Side-chain swaps in a nanobody against a MarR-type protein

The target was an HTH marR-type domain-containing protein from Bacilli.

Target sequence: MSLYEQVKRINEAEYTINRLVFKHYKQYLNSGITTQQAVLLDIVYLLKRITVGEIAIEMNISSSAVSQLIAKLEKKQYIKREVNPQNRREVFITLDDKGMEYFKKQDYVEQQVADKIYSKLSSIEIDELERIVNKLREIAMKEL

Starting nanobody, numbered sequentially along the chain: EVQLVESGGGLVQAGGSLRLSCVASGITLSYNALAWYRQPPGNERDWVATIYSEIERLADSVKGRFTVSRDNAKNTLYLQMNSLEPEDTATYYCWDRQNDIWGQGTLVTVSS

Folding the sequences together gives this model.
């Protein structure tokens, strides 16, 4: 069995798991926002208080495009603007109520997956999985 | 009490290097989105660097000269500053973006 064939089977198994999770928890995971809007929300969640310029860098798109995404998400109450108290010319984008709810639903699904699926692995299996995934991440950061 | 304390500032000649540290107490910095800002004399605070997850971002004015890193075991954020220029003279602040907490700052003066 080739390395490529084995990796292909690993990827197929992971894809199947992801499809089953999405199907089972669709009510929590279907937010009605576009892919680009979801990417913007993830960046705001990770960085917490972030400027339009920083978002443009992270998404590799123009500030104008970021502003259009922000306007739509702000109207839906996913994000809001706050003035930086340390530099009043600077405006931060932060999560609003719908944005916090969006991530709370994702956290709930992650907890359910841990409780229903990952709990069926031994502690040894879970530790080894974490070690291997972290090792792959380190290799990818060096090689790509 | 939650505090961020910067250290490592001082007077250095152009071309020199400094390593700034930001030590947290009362909170854990692991996995937080963290940043360095600087305030040149008479100016607003400007962004210098951000670290979040495994991603490091640097302002264009310092790319290739500065690096940002963290040591979770020591609960410390670092800014390594090389090839310093007089324009780098500023008070440097660390910021825990997660908890919206700023340090008190450390002064860096770069002389010609």
């Amino acid at each position: 069995m080739s390395l490529y064939e084995q990796v292909k089977r690993i990827n197929e198994a992971e894809y199947t798991i992801n499809r089953l999770v999405f199907k089972h928890y669709k009510q929590y995971l279907n937010s009605g926002i576009t892919t680009q809007q979801a990417v913007l929300l993830d960046i705001v969640y990770l960085l917490k208080r972030i400027t339009v310029g920083e978002i443009a860098i992270e998404m590799n798109i123009s500030s104008s495009a970021v502003s259009q995404l922000i306007a739509k998400l702000e109207k839906k109450q996913y994000i809001k603007r706050e003035v930086n108290p340390q530099n009043r010319r600077e405006v931060f984008i932060t999560l609003d109520d719908k944005g916090m709810e969006y991530f709370k639903k994702q956290d709930y699904v992650e907890q359910q997956v841990a409780d229903k699926i990952y709990s069926k692995l031994s502690s040894i299996e879970i530790d080894e999985l974490e070690r291997i995934v972290n090792k792959l991440r380190e290799i990818a950061m060096k090689e790509l | 009490e939650v505090q961020l304390v910067e250290s490592g500032g001082g007077l250095v000649q152009a071309g020199g290097s400094l390593r700034l540290s930001c030590v947290a107490s009362g909170i854990t910095l692991s996995y937080n989105a963290l940043a360095w800002y600087r305030q040149p004399p008479g100016n607003e605070r400007d962004w210098v660097a951000t670290i979040y997850s495994e991603i490091e971002r640097l302002a264009d004015s310092v790319k290739g000269r500065f690096t940002v890193s963290r040591d979770n075991a020591k609960n410390t954020l670092y800014l390594q500053m090389n090839s310093l220029e007089p324009e780098d003279t500023a008070t440097y602040y660390c910021w825990d973006r997660q908890n919206d907490i700023w340090g008190q700052g450390t002064l860096v003066t770069v002389s010609s």

All structures described here, and all gains, losses and neutral effects, were computational estimates rather than measurements.

Design 1. The first design combined Y52G in CDR2 with R97K and N99L in CDR3. Binder Y52 had rested against target L46, L47 and E58, hydrogen-bonding to the last. R97 had bonded to the target backbone at L47 and R49 and formed a salt bridge with target E54, while N99 had no stable contact. Together the swaps were predicted to hurt binding, and the starting design remained the running best. The variant could not be placed reliably on the target, and no single swap could be blamed.

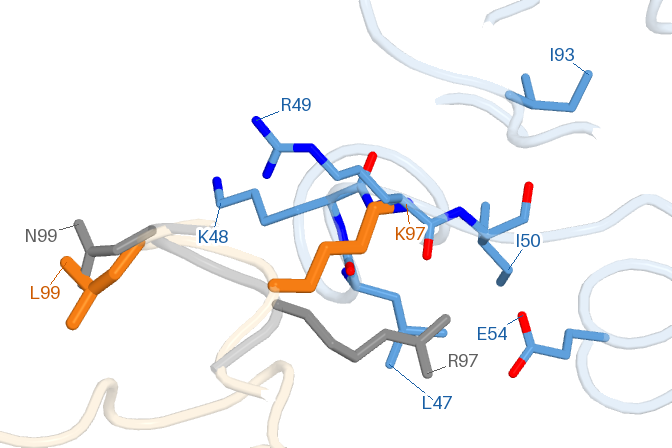
R97K and N99L overlaid on the earlier pose near target L47, K48, R49 and E54, with old side chains gray, new ones orange and target residues blue. Only one of the repeated predictions is pictured each time, with dashes for its possible hydrogen bonds; only those that persist from model to model count as bonds in the text.

Design 2. S53H and R57L in CDR2 were combined with Q98N in CDR3. Binder S53 had grazed target L46, R57 had formed a salt bridge with target E58, and Q98 had lain against target K48. The set strengthened the predicted interaction and became the running best. H53 settled against L46, N98 kept the K48 contact, and L57 touched E58 without the charge pairing. In the binder framework, R45 gained a backbone-to-backbone hydrogen bond with target Q86, D46 bonded to target N87, and W47 bonded to target E54. Binder R97 lost its bond to the L47 backbone. The closer framework fit may have outweighed the losses, though the swaps could not be credited separately.

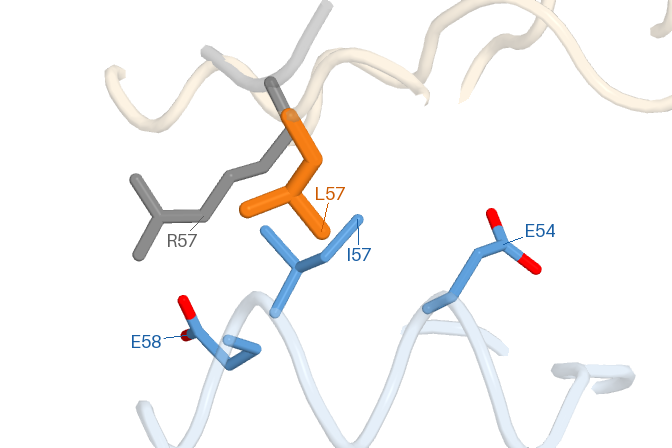
R57L beside target E54, I57 and E58.

Design 3. Y31D was tried at a CDR1 position that had no stable target contact. Binding rose, per the model, and the swap was carried forward. D31 made no lasting contact either, but the interface shifted elsewhere. Binder Y37 reached target E90, and I55 met target L47 and E58. Binder Y52 lost its hydrogen bond to E58, H53 its packing against L46, and R97 its packing against L47. The benefit was presumably indirect, as the contacts did not explain it.

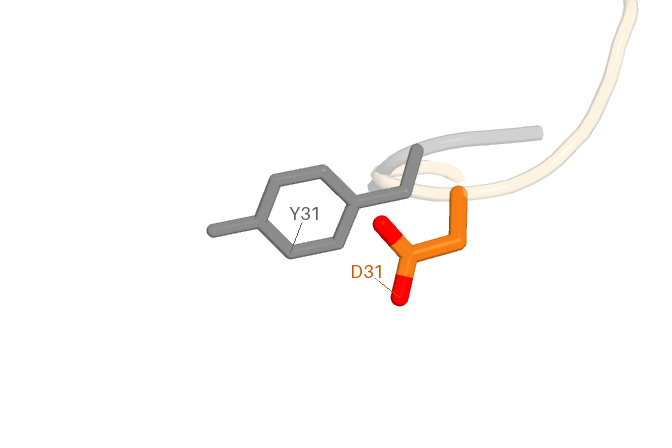
Y31D, with no target residue near enough to be shown.

Design 4. R97K was next examined alone. The binder arginine had hydrogen-bonded to the target backbone at K48 and R49 and paired with target E54. The swap was predicted to help binding and joined the running best. K97 kept the salt bridge and the bond from its own backbone to R49, while its side chain bonded to the backbone of L47 and K48 and lay against K48. Binder D100 also regained the salt bridge to target R49 seen in the starting design. The compact lysine tip probably fitted among the backbone carbonyls better than the broad guanidinium group, while preserving the positive charge.

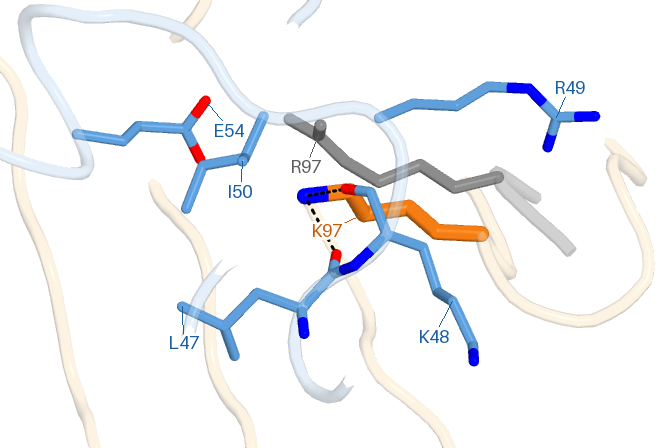
R97K beside target L47, K48, R49, I50 and E54.

Design 5. Y52G removed the binder ring that had covered target L46 and L47. It left the predicted interaction essentially unchanged and was not retained. G52 only brushed L47, but neighboring H53 came into contact with L46. That substitute contact may have offset the loss of the ring.

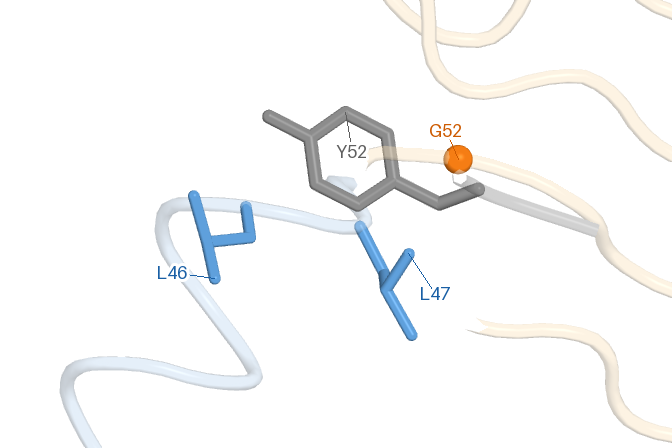
Y52G beside target L46 and L47.

Design 6. E54G was tried in the binder's CDR2, where the glutamate lay against target M141 and no longer made its original salt bridge to target R137. Modelled binding dropped, and the running best stood. G54 retained only a marginal contact with M141. Loss of packing against the methionine was a likely cause, possibly compounded by the flexibility that glycine gave the loop.

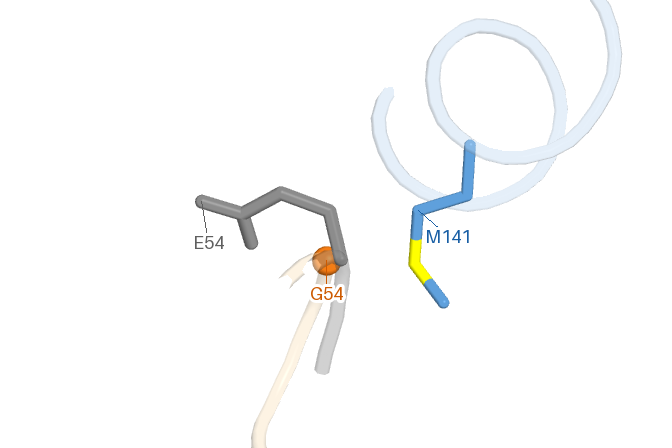
E54G beside target M141.

Design 7. This design combined E54A, I55L and N98L. Binder E54 had touched target M141, I55 had touched target L47 and E58, and N98 had touched target K48. The set was predicted to hurt binding severely and was discarded. A54 contacted target E138 and M141, L55 kept E58 but traded L47 for M141, and L98 stayed against K48. The lost L47 contact or the removal of polar groups may have mattered, but the remaining packing was extensive and the size of the decline was unexplained.

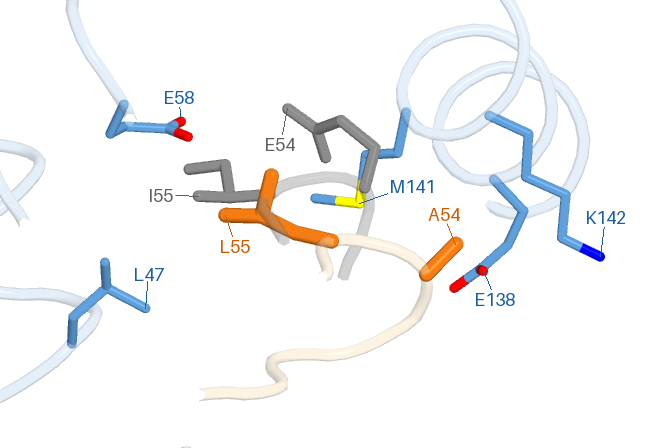
I55L and E54A near target L47, E58, E138, M141 and K142.

Design 8. L58Y enlarged a binder CDR2 residue that had only skimmed target I57. The swap left the computed interaction about as it was, and the running best was unchanged. Y58 remained just as peripheral to I57, suggesting that the added ring found no useful surface.

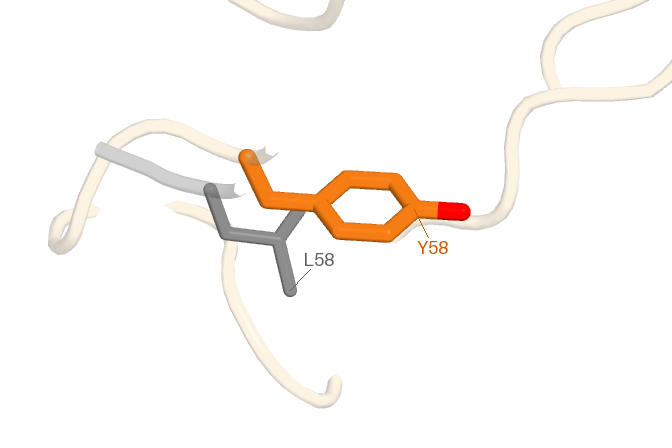
L58Y, with no target residue close enough to be drawn.

Design 9. N98P was tried at the CDR3 position lying against target K48. Binding fell, per the model, and the swap was dropped. P98 still touched K48, so the contacts offered no explanation. Proline restricts the backbone and lacks an amide hydrogen, which may have strained the loop next to binder K97.

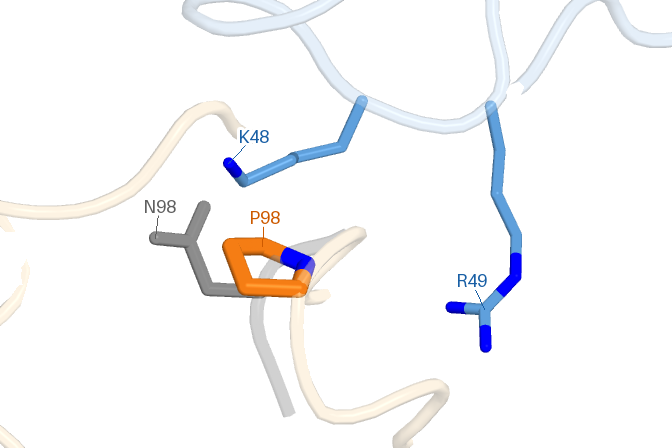
N98P beside target K48 and R49.

Design 10. K97F replaced the binder lysine that bonded to the backbone of the target's L47–R49 segment and paired with target E54. It was predicted to hurt binding greatly and was not kept. No dependable bound arrangement emerged. A phenyl ring could supply neither the charge nor the side-chain hydrogen bonds, and probably left the target's carbonyls and carboxylate without a partner.

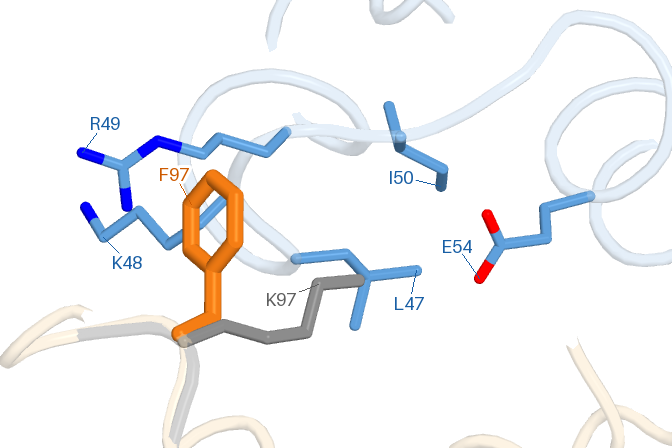
K97F overlaid on the earlier pose near target L47, K48, R49 and E54.

Design 11. L57K changed the binder CDR2 leucine that by then rested against target E54, I57 and E58. The swap sharply weakened the predicted interaction, leaving the running best in place. The position of the nanobody became uncertain, even though the nearby target glutamates might have seemed to invite a cation. Because arginine had been accommodated here in the starting design, charge alone was an unlikely explanation. Lysine more probably failed to reproduce the branched leucine's fit against I57 and the glutamate methylenes.

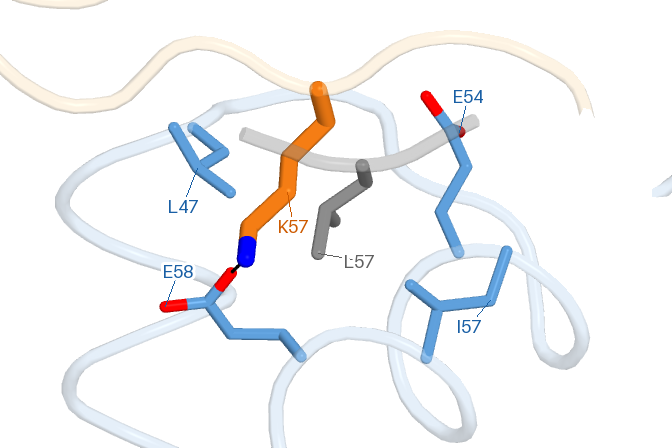
L57K near target L47, E54, I57 and E58.

Design 12. K97E was tried, reversing the charge of the binder residue that engaged target E54 and the L47–R49 backbone. Modelled binding dropped steeply, and the swap was rejected. The complex could not be modelled with confidence. A carboxylate here would be expected to repel target E54 and could not donate hydrogen bonds to the carbonyls.

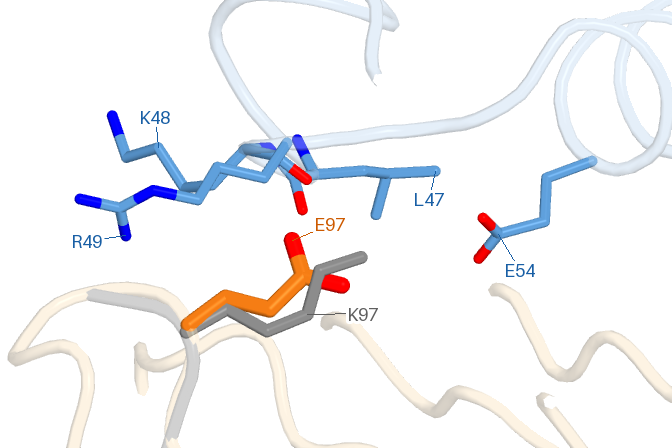
K97E superimposed on the earlier pose beside target L47, K48, R49 and E54.

Design 13. Y52S, L57W and L58Y were introduced together in CDR2. Binder Y52 had covered target L46 and L47, L57 had contacted target E54, I57 and E58, and L58 had skimmed target I57. The combination was predicted to hurt binding badly and was set aside. It yielded no reliable placement. Since Y52G and L58Y had each been roughly neutral, crowding by the bulky W57 was the leading suspect, although this design did not isolate it.

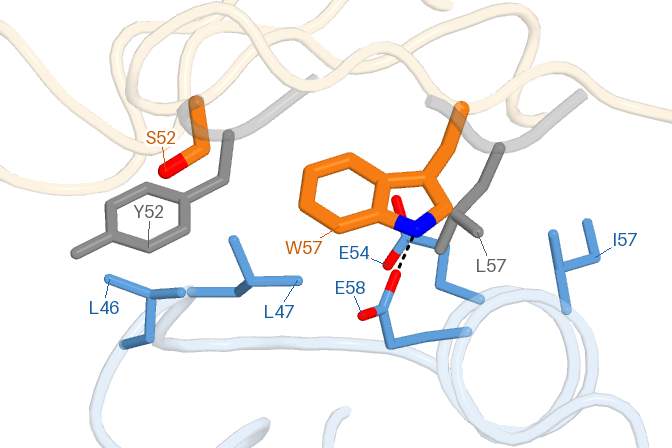
L57W and Y52S near target L46, L47, E54, I57 and E58.

Design 14. K97W put an indole in place of the binder amine held between target E54 and the L47–R49 backbone. It greatly weakened the predicted interaction, and K97 was retained. The model found no convincing way to seat this variant. Tryptophan can donate a hydrogen bond, but it is uncharged, rigid and large, and probably suited this polar site no better than phenylalanine had.

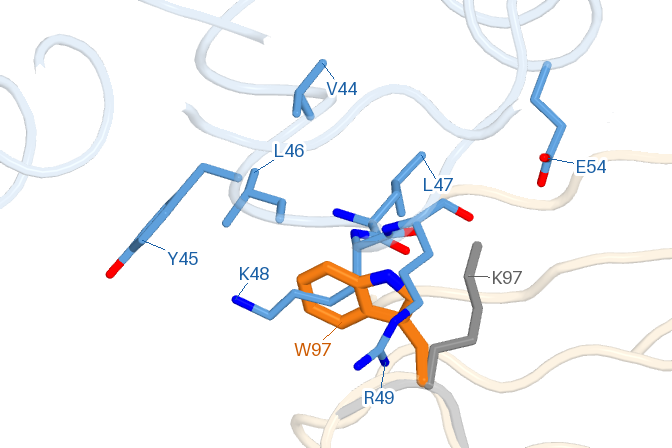
K97W overlaid on the earlier pose near target V44 through R49 and E54.

Design 15. D100P was tried in CDR3, where the binder aspartate had lain against target R49 and formed a salt bridge with it. Binding fell markedly, per the model, and the running best stood. P100 touched R49 without the charge pairing. The side-chain bond from binder K97 to the L47 backbone gave way to one with the R49 backbone. Binder R45 lost its backbone-to-backbone bond with target Q86, and I55 lost contact with target E58. The missing salt bridge and a stiffer loop may both have contributed to this wider disturbance.

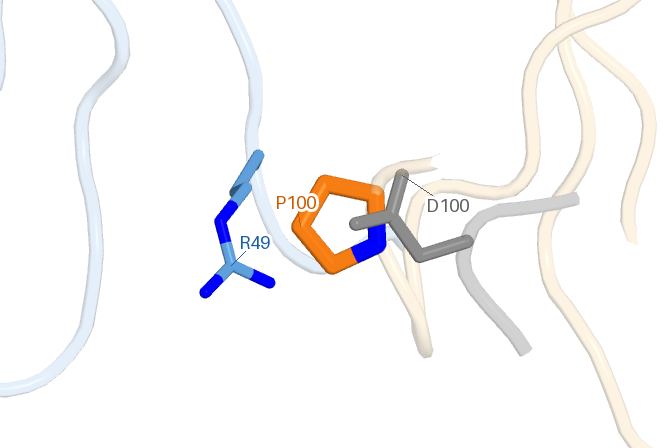
D100P beside target R49.

Design 16. This design combined H53Q, L57Y and K97M. Binder H53 had been in faint contact with target R137 and M141, L57 had rested against target E54, I57 and E58, and K97 had engaged target E54 and the L47–R49 backbone. The swaps were predicted to hurt binding severely and were not adopted. The bound geometry could not be established. Methionine resembles lysine in shape but lacks its charged tip, which fitted the earlier results at position 97, though the other swaps could also have been responsible.

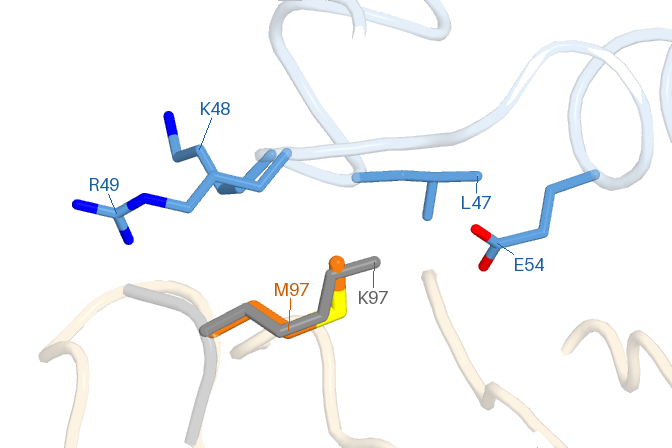
K97M laid onto the earlier pose beside target L47, K48, R49 and E54.

Design 17. Y52D, E54G and L57Y altered CDR2, where binder Y52 had contacted target L46 and L47, binder E54 had contacted target M141, and L57 had contacted target E54, I57 and E58. The set substantially weakened the computed interaction and was discarded. No trustworthy complex resulted. E54G had already been unfavorable alone, and a carboxylate facing the target leucines or a ring crowding position 57 may have added to the penalty.

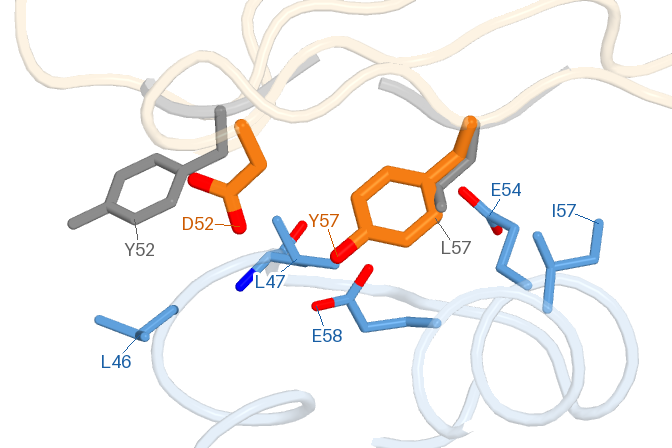
L57Y and Y52D overlaid on the earlier pose near target L46, L47, E54, I57 and E58.

Design 18. L57V was tried, shortening the binder side chain that spanned target E54, I57 and E58. Predicted binding dropped, and the leucine was kept. V57 reached only I57. Binder A33 gained a contact with target K48, but I55 lost E58, and R45 lost its backbone-to-backbone bond with target Q86. Valine appeared too short to cover the patch, indicating that reach mattered as well as hydrophobicity.

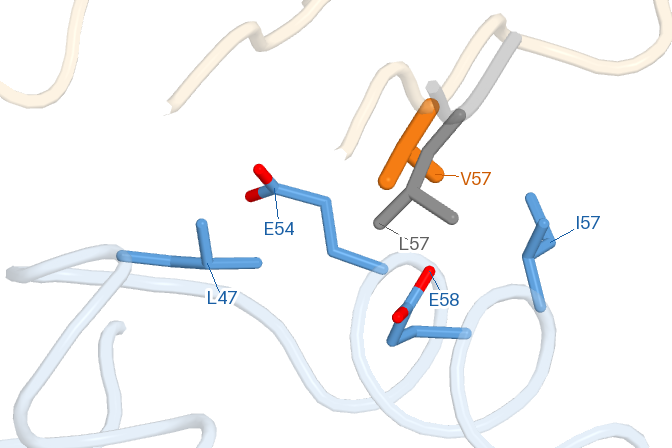
L57V near target L47, E54, I57 and E58.

The best design overall was design 4, which carried Y31D, S53H, R57L, R97K and Q98N. It was predicted to bind far better than the starting nanobody, with moderate confidence in the modelled interface.

Final sequence: EVQLVESGGGLVQAGGSLRLSCVASGITLSDNALAWYRQPPGNERDWVATIYHEIELLADSVKGRFTVSRDNAKNTLYLQMNSLEPEDTATYYCWDKNNDIWGQGTLVTVSS

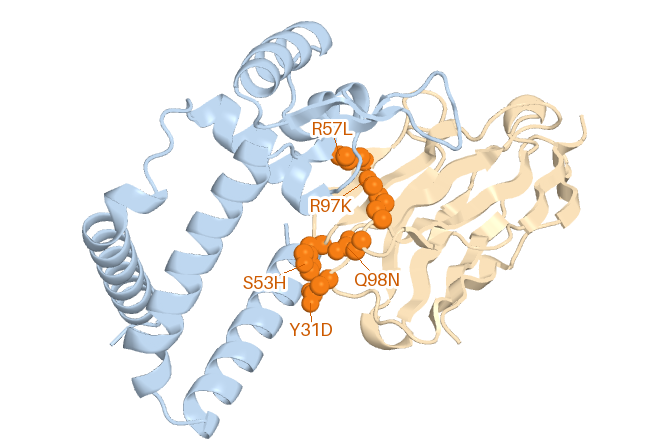
The final complex, with the target in pale blue, the binder in pale orange and the side chains that differ from the start as orange spheres.

The predictions favored a binder that engaged the target's L47–R49 segment and E54 through CDR3. Position 97 called for a positively charged hydrogen-bond donor, with lysine preferred to arginine, and aspartate suited position 100 opposite target R49. In CDR2, leucine at position 57 best covered target E54, I57 and E58, while glutamate at binder position 54 was preferred to glycine against target M141. Binder Y52 could be removed and L58 enlarged with little predicted effect, and aspartate was favored over tyrosine at position 31, away from the interface.

Further contacts were modelled but never tested by swaps. Binder W95 lay against target R49 and F92, W47 and T50 bonded to target E54, and framework residues Y37, E44, R45, D46 and W102 held the target's Q86–E90 loop. The predictions argued against aromatic or acidic residues at binder position 97, lysine or valine at 57, and proline at 98 or 100. Large rings at 57 also appeared unfavorable, although they were examined only alongside other swaps.